A tryptophan in a surface loop is the landmark of this site, with further aromatic rings and several acidic side chains around it. It belongs to the target, an Activator of Hsp90 ATPase homologue 1/2-like C-terminal domain-containing protein from Spirochaetia, and the binder is a helical miniprotein of 78 residues. All structures and binding outcomes described here come from computational prediction rather than measurement.

Target sequence: MALLDRTKEEVKAEIYEIEVIRAPIREVFDAMTNARIIDEWGAGPSRFQARPGGKYFFWDGEMSGMICEIQAPVRMMYTLREQWWDPDWKDSMVTWTFRELDRGTELILSHSGLPGRKVREAHREGWGEYFLGPLKAYLEYRR

Starting binder: MSEEEILEALAEEVRRKLRRAEELLEAGDLEEAERVLKEVREIMAEYGGGRLFMFDTRGREVIRRVDEAARREAERRR

The predicted pose of the binder on its target:
Amino acid sequence: MALLDRTKEEVKAEIYEIEVIRAPIREVFDAMTNARIIDEWGAGPSRFQARPGGKYFFWDGEMSGMICEIQAPVRMMYTLREQWWDPDWKDSMVTWTFRELDRGTELILSHSGLPGRKVREAHREGWGEYFLGPLKAYLEYRR
Amino acid sequence: MSEEEILEALAEEVRRKLRRAEELLEAGDLEEAERVLKEVREIMAEYGGGRLFMFDTRGREVIRRVDEAARREAERRR
């Protein structure tokens, strides 16, 4: 993939969020790719087949998709659709980037291809309330 | 009407329509069940309804059942 293509994709992100989690990068990555752990912090019932072409879902299928890229523990990219979306609508695309810090992990979310402004606004709020917040609390409480 | 009251009324309308779609599906009227589901999707898309509906397990099951029935019908026609 050309560097210019990736730069254009990053500039087109409809949701771009940065979260710092005070936990080691491998633990943050595992909490996002191991269904048992995902279920523990609050996005379950889940499934997560952590490999290219693998399938995943959160909240018993409300959010689901297919894993496009996974480079443990620094990056993963997967498609995402909500279960209520019309089957003919294209899936959105989510990219997670993980960067090691001295005392934690910088977690970057880039999400694009959402079907409309209102759905995008709802997802922006939902990522914080139902995903990133609970994930951070789980990982920092265990420490 | 406040925005919160409008959103709650829309959520109740979505739930009501999904109950109707389930009844239509069980009665064998797949075409009408699909039409009602399309109306639900239009409401949800316009108002970001995924957030309003995220934990409504019964409603999500109705959507899954209608979509699966529609997929099976399309396969029979090929």
């Amino acid at each position: 993939m050309a560097l210019l293509d990736r730069t254009k994709e990053e500039v087109k992100a409809e949701i771009y969020e940065i979260e710092v989690i005070r936990a080691p990068i491998r633990e943050v990555f595992d909490a996002m790719t191991n269904a048992r752990i995902i279920d523990e912090w609050g996005a379950g019932p889940s499934r997560f087949q952590a490999r290219p072409g693998g399938k995943y879902f959160f909240w018993d299928g409300e959010m689901s998709g297919m894993i496009c890229e996974i480079q443990a523990p620094v990056r993963m990219m997967y498609t995402l659709r909500e279960q209520w979306w019309d089957p003919d609508w294209k899936d959105s695309m989510v990219t997670w980037t993980f960067r090691e810090l001295d005392r934690g992990t910088e977690l970057i979310l880039s999400h694009s291809g959402l079907p409309g402004r209102k759905v995008r606004e709802a997802h922006r709020e939902g990522w914080g309330e139902y995903f990133l917040g609970p994930l951070k609390a789980y990982l920092e409480y265990r420490r | 009407m406040s925005e919160e009251e409008i959103l709650e009324a829309l959520a109740e309308e979505v739930r009501r329509k999904l109950r109707r779609a389930e009844e239509l599906l069980e009665a064998g009227d797949l075409e009408e069940a699909e039409r009602v589901l399309k109306e639900v999707r239009e409401i949800m898309a316009e108002y970001g309804g995924g957030r309003l509906f995220m934990f409504d397990t019964r409603g999500r099951e109705v959507i899954r059942r209608v979509d699966e029935a529609a997929r099976r019908e399309a396969e029979r026609r090929r």

The landmark is the target's W84. The binder meets it and its loop with R41, M44 and A45 of helix 2 and I63 and D67 of helix 4. The binder's R60 reaches the target's W59, E62 and Q83, its M54 and F55 lie against the target's Y130, and its R51 pairs with the target's E125. Every mutation is made in the binder and judged against the reference, the best design so far.

## Mutant 1: E46F

For E46F, the prediction is no real change from the reference. The glutamate in helix 2 only grazes the target's K118, and phenylalanine does the same. Neither charge nor ring seems to count at this edge.

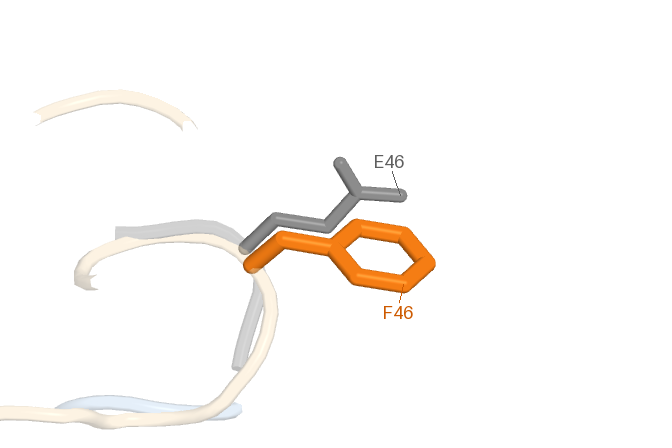
E46F, with no target residue near enough to draw; close-ups show the old side chain in gray, the new in orange and target residues in blue. Here and below, any dashes link polar atoms that lie close in one sampled model; only those that persist from model to model count as bonds in the text.

## Mutant 2: R60F

Assessed by prediction, R60F underperforms the reference. The arginine in helix 4 forms a salt bridge with the target's E62 and hydrogen-bonds to the backbone of its W59, while the arginine's own backbone bonds to the target's Q83. Phenylalanine leaves the binder without a reliable placement, probably because a ring supplies neither the charge nor the side-chain hydrogen bonds.

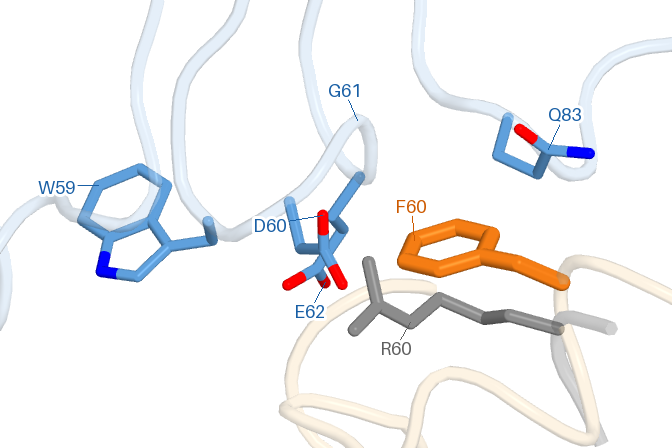
R60F beside the target's W59, D60, G61, E62 and Q83.

## Mutant 3: G48Q

In the presence of G48Q, predicted binding appears unaffected. The loop glycine skims the target's K118, V119 and A122, and glutamine stays in light touch with K118 and A122. The binder's R51 gains a salt bridge to the target's E129, to no evident benefit.

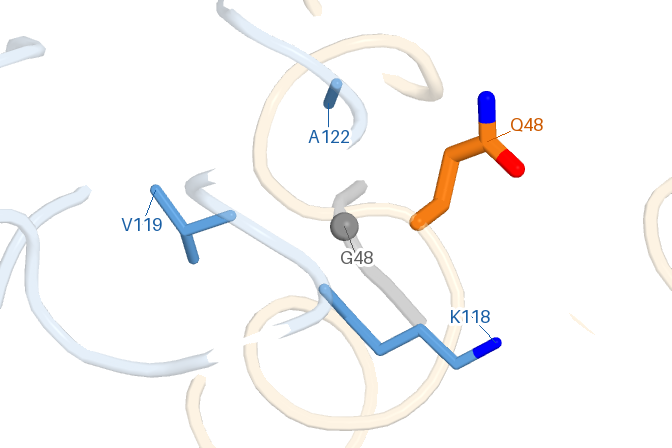
G48Q near the target's K118, V119 and A122.

## Mutant 4: Y47W

Should Y47W be adopted, the target is expected to be held about equally tightly. The tyrosine in helix 2 brushes the target's K118, and the larger tryptophan finds no lasting partner. That faint contact seems dispensable.

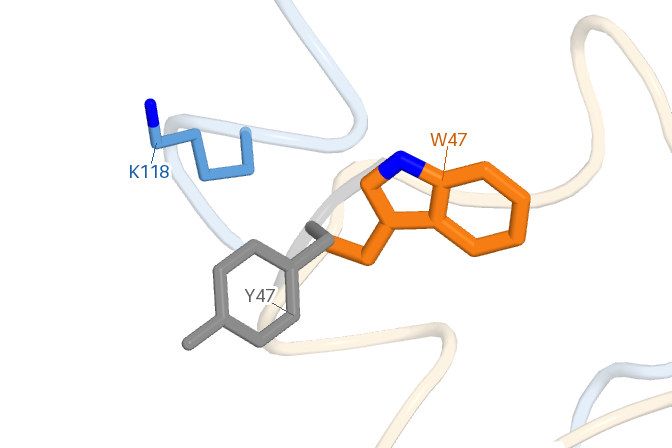
Y47W near the target's K118.

## Mutant 5: I63A

The computed result for I63A is a large regression from the reference. The isoleucine in helix 4 rests against the target's W84, and with alanine the complex no longer settles into a dependable arrangement. A methyl group is presumably too short to cover the indole ring and shield it from water.

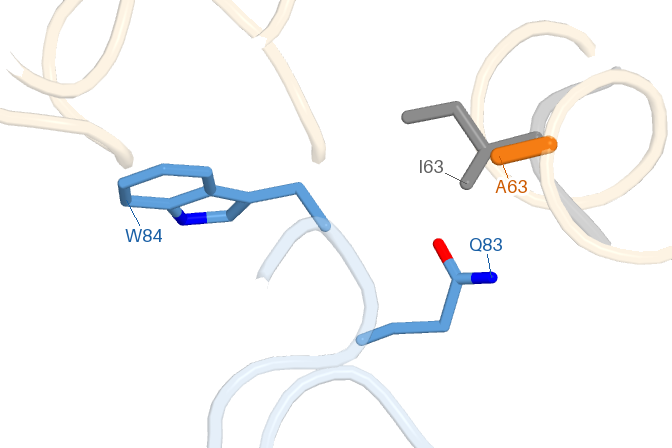
I63A beside the target's Q83 and W84.

## Mutant 6: A45M

On assessment, A45M is predicted to outperform the reference. Alanine in helix 2 touches only the target's W84, whereas methionine keeps that contact and extends to W89 and P115. Its long, flexible, nonpolar chain likely fills space between these rings that alanine leaves open. This mutant becomes the reference.

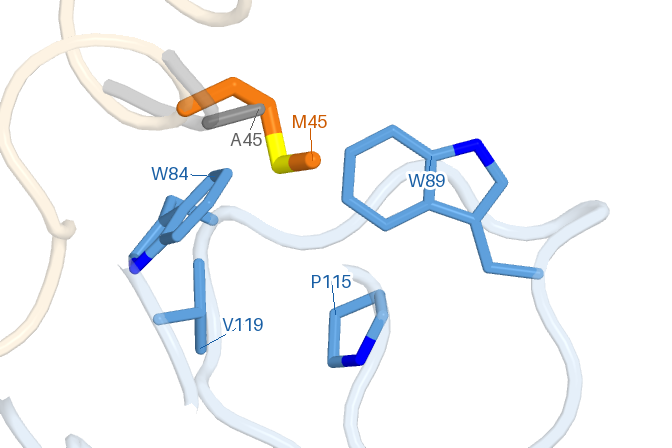
A45M among the target's W84, W89, P115 and V119.

## Mutant 7: D67R

With D67R present, modelled binding appears diminished. The aspartate in helix 4 lies against the target's P87. Arginine keeps this contact and adds hydrogen bonds to the backbone of the target's Q83, W84 and W85. The binder's R41, however, loses its own bonds to W84 and W85 and pairs with the target's D86 instead. The two arginines seem to compete for one loop, where their like charges may repel. The aspartate stays.

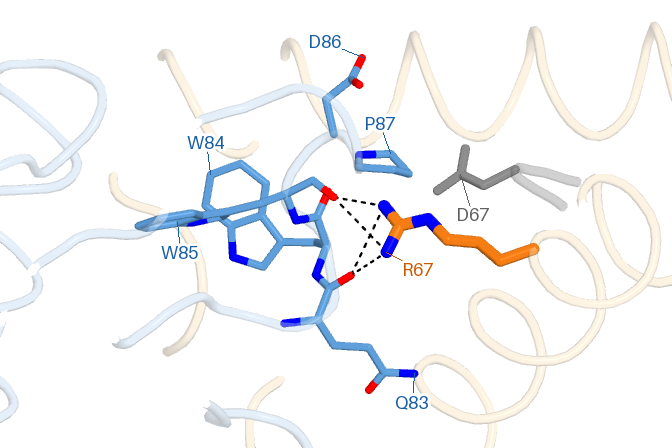
D67R along the target's loop from Q83 to P87.

## Mutant 8: R41L

Should R41L be adopted, the predicted hold on the target is far weaker. The arginine in helix 2 donates hydrogen bonds to the backbone of the target's W84 and W85 and lies against its D86. With leucine, no trustworthy binding mode emerges. A short hydrocarbon probably cannot serve a spot made of carbonyl oxygens and an acid.

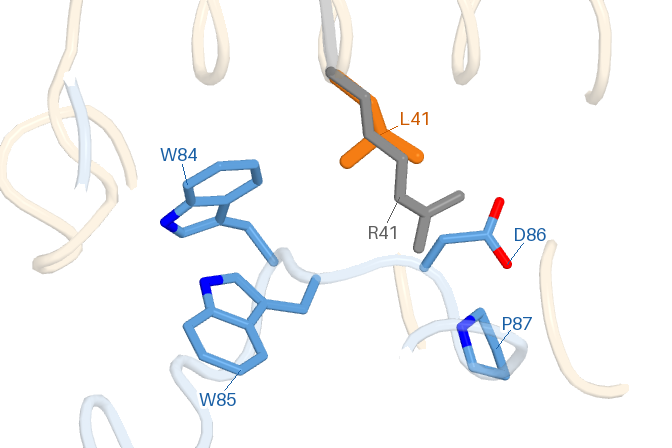
R41L, laid onto the earlier design's pose, with the target's W84, W85, D86 and P87.

## Mutant 9: G49L

For G49L, the prediction is an improvement on the reference. The glycine in helix 3 grazes the target's E82 and W84, while leucine makes no persistent contact. The binder's R51 gains a salt bridge to the target's E129, but the same bridge brought no gain with G48Q. Leucine favors a helix more than glycine does, so it may instead steady the binder's shape. G49L joins A45M in the reference.

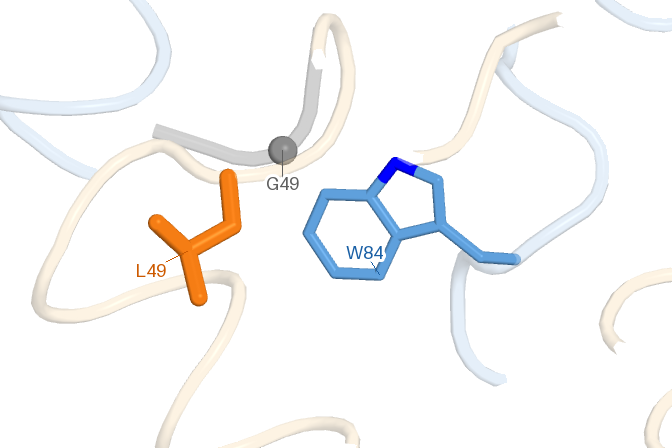
G49L near the target's W84.

## Mutant 10: R41F

Assessed by prediction, R41F falls far below the reference. Besides bonding to the target's loop backbone, the arginine here lies against W85, D86 and W89. Phenylalanine might seem suited to tryptophan neighbors, yet the binder's placement becomes uncertain. As with leucine, the likely fault is the missing charged, polar tip.

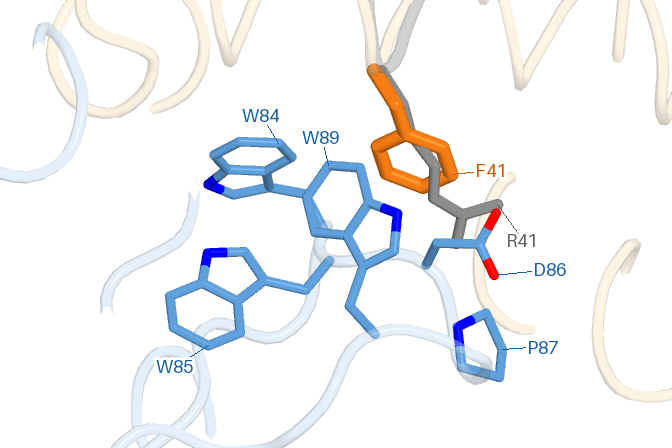
R41F, laid onto the earlier design's pose, with the target's W84 to P87 and W89.

## Mutant 11: L52R

In the presence of L52R, predicted binding appears enhanced. Neither leucine nor arginine at this helix 3 position keeps in contact with the target, so contacts do not explain the gain. A distant attraction to the site's acidic residues is one possibility. The reference is now A45M/G49L/L52R.

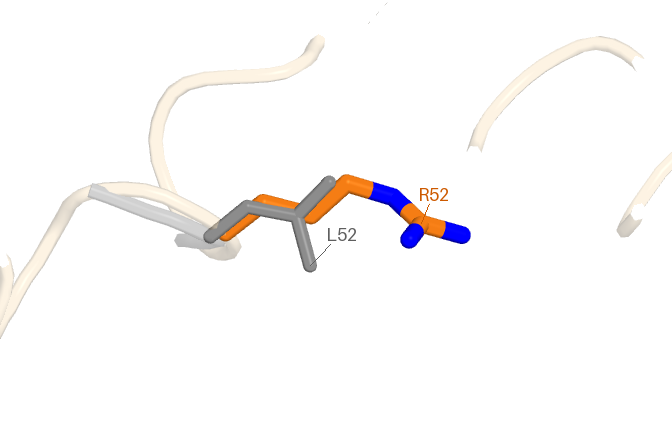
L52R, with no target residue close enough to draw.

## Mutant 12: D56M

Should D56M be adopted, the target is expected to be held far more weakly. Neither side chain engages the target, leaving the loss unexplained by contacts. The aspartate sits in the loop just before helix 4, where such residues often cap a helix, and it may help position the binder's M54 and F55.

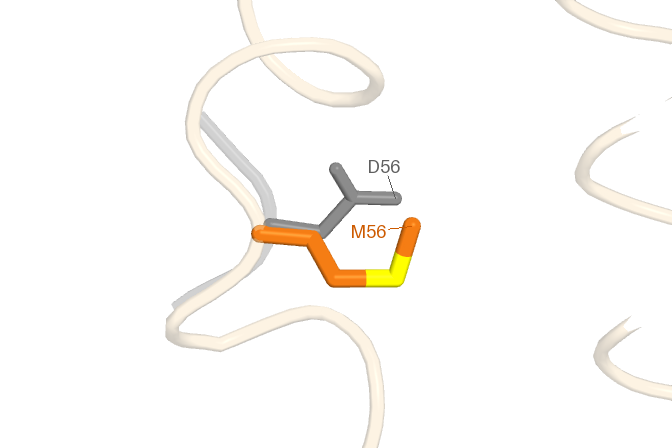
D56M, with no target residue within drawing distance.

## Mutant 13: A21I

The computed result for A21I is essentially no change from the reference. This helix 1 position stays clear of the target with either residue, and the binder apparently accommodates the extra bulk.

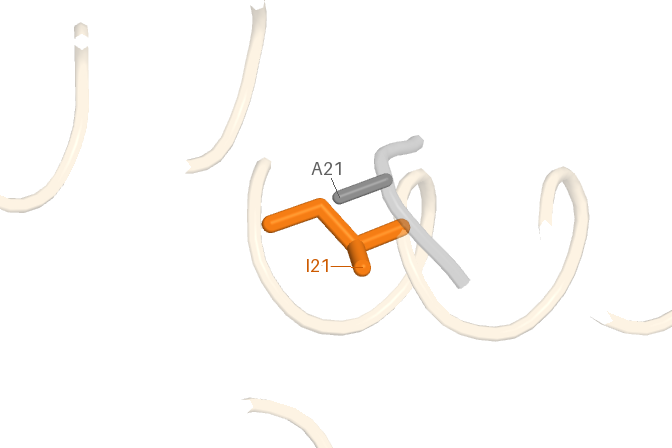
A21I, with no target residue near enough to show.

## Mutant 14: R64N

On assessment, R64N is predicted to perform like the reference. The arginine in helix 4 only brushes the target's Q83, whereas asparagine hydrogen-bonds to it. The binder's I63 also comes against Q83, and its R60 gains a salt bridge to the target's D60. The new polar contacts may merely replace bonds to water, and the mutation is not kept.

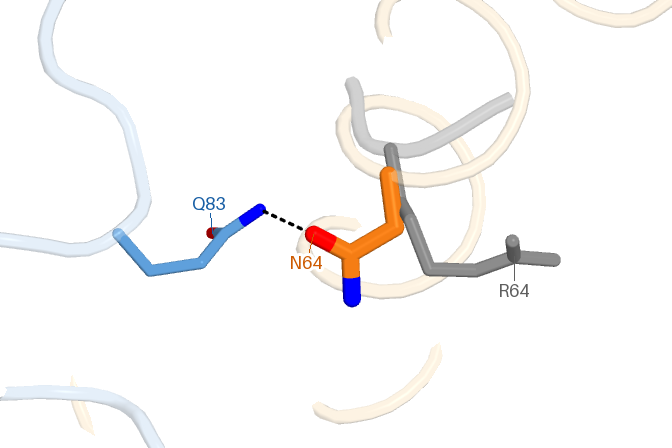
R64N beside the target's Q83.

## Mutant 15: R19D

With R19D present, modelled binding appears unaffected. Neither residue at this helix 1 position has a regular partner on the target, which probably explains why even a charge reversal is tolerated.

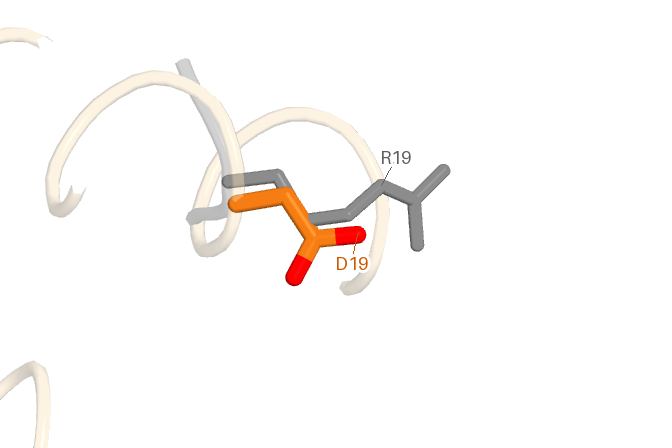
R19D, with no target residue close enough to draw.

## Mutant 16: T57D

Should T57D be adopted, the predicted hold on the target is much weaker. The threonine in helix 4 has no stable target contact, while aspartate forms a salt bridge with the target's R124. The binder shifts, however, and its R51 and M54 lose their packing against the target's A122 and Y130, respectively. The new ion pair seems a poor exchange for that fit.

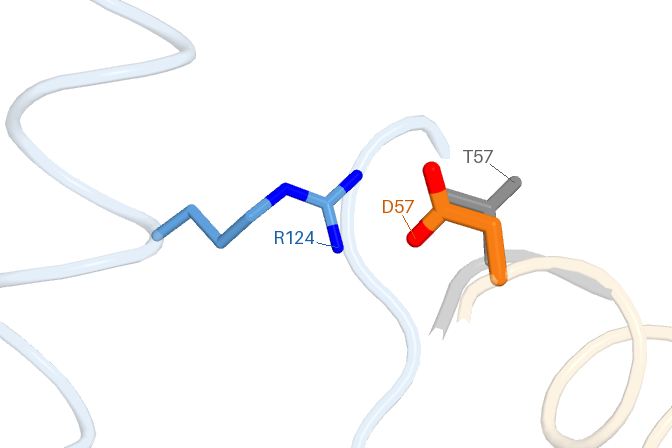
T57D with the target's R124, the old binder laid onto the new pose.

## Mutant 17: E34R

For E34R, the prediction is no appreciable change from the reference. Both residues at this helix 2 position remain apart from the target. Added positive charge, it seems, does not help everywhere on the binder.

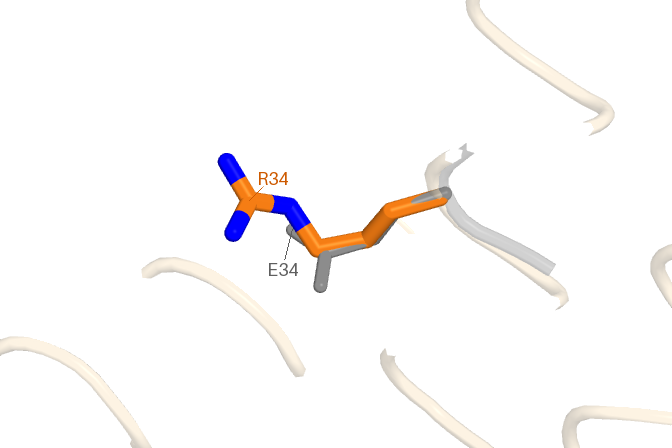
E34R, with no target residue within drawing distance.

## Mutant 18: R51Q

Assessed by prediction, R51Q roughly matches the reference. The arginine in helix 3 lies along the target's A122 and G126 and forms salt bridges with E125 and E129. Glutamine gives up the bridges but hydrogen-bonds to the backbone of A122 and nestles against A122 and Y130. A neutral polar chain fitted to this target helix apparently serves as well as the ion pairs.

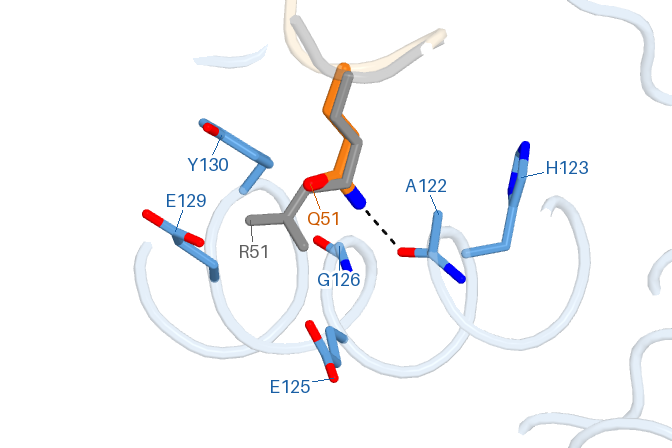
R51Q beside the target's A122, E125, G126, E129 and Y130.

## Mutant 19: R41K

In the presence of R41K, predicted binding appears unaffected. Lysine loses arginine's hydrogen bonds to the backbone of the target's W84 and W85, but lies against both residues and W89 and forms a salt bridge with D86. Set beside leucine and phenylalanine, it suggests that a long chain with a positive tip matters more than those particular bonds. Their loss alone is therefore unlikely to explain the D67R result.

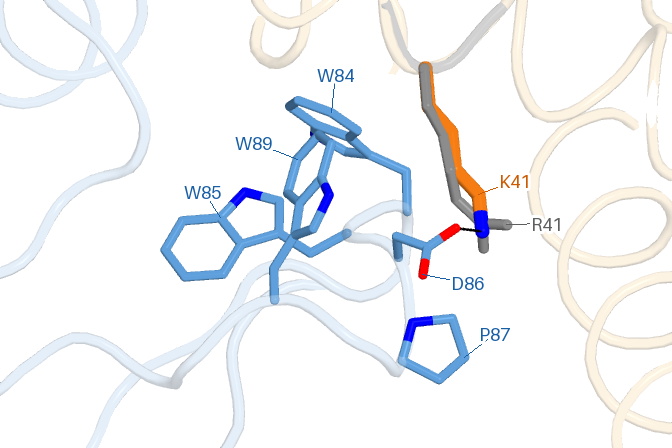
R41K with the target's W84 to P87 and W89.

## What the site asks of a binder

The best design is A45M/G49L/L52R, predicted to bind far better than the starting design and modelled with a confident interface.

Final binder: MSEEEILEALAEEVRRKLRRAEELLEAGDLEEAERVLKEVREIMMEYGLGRRFMFDTRGREVIRRVDEAARREAERRR

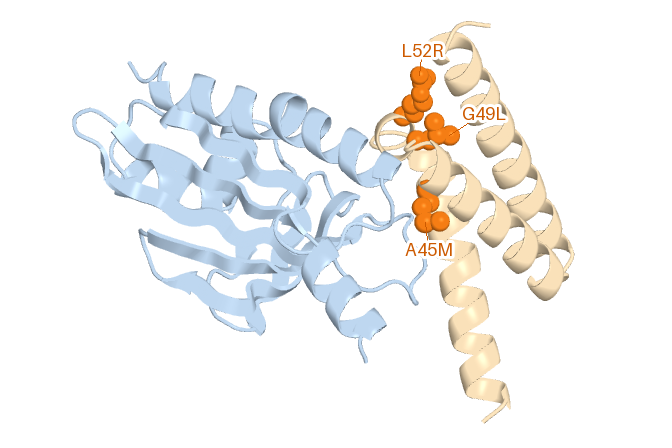
The whole final complex, with the target in pale blue, the binder in pale orange and the side chains that differ from the start as orange spheres.

The predictions favor nonpolar cover for the target's W84, supplied by the binder's M44, a bulky I63 and a long M45 that also reaches the target's W89, P115 and V119. They favor positive side chains where the target offers backbone oxygens and acids: arginine or lysine at binder position 41, and arginine at 60, facing the target's E62. The binder's M54 and F55 cover the target's W59 and Y130, though neither was mutated. Position 51 accepts arginine or glutamine, and leucine at 49 and arginine at 52 are favored without steady contacts of their own.

The predictions disfavor hydrophobic replacements at binder positions 41 and 60, trimming 63 to alanine, and a competing arginine at 67. They also favor leaving the binder's D56 and T57 in place, since methionine at the first and aspartate at the second are computed to be very costly, although neither original residue holds the target directly.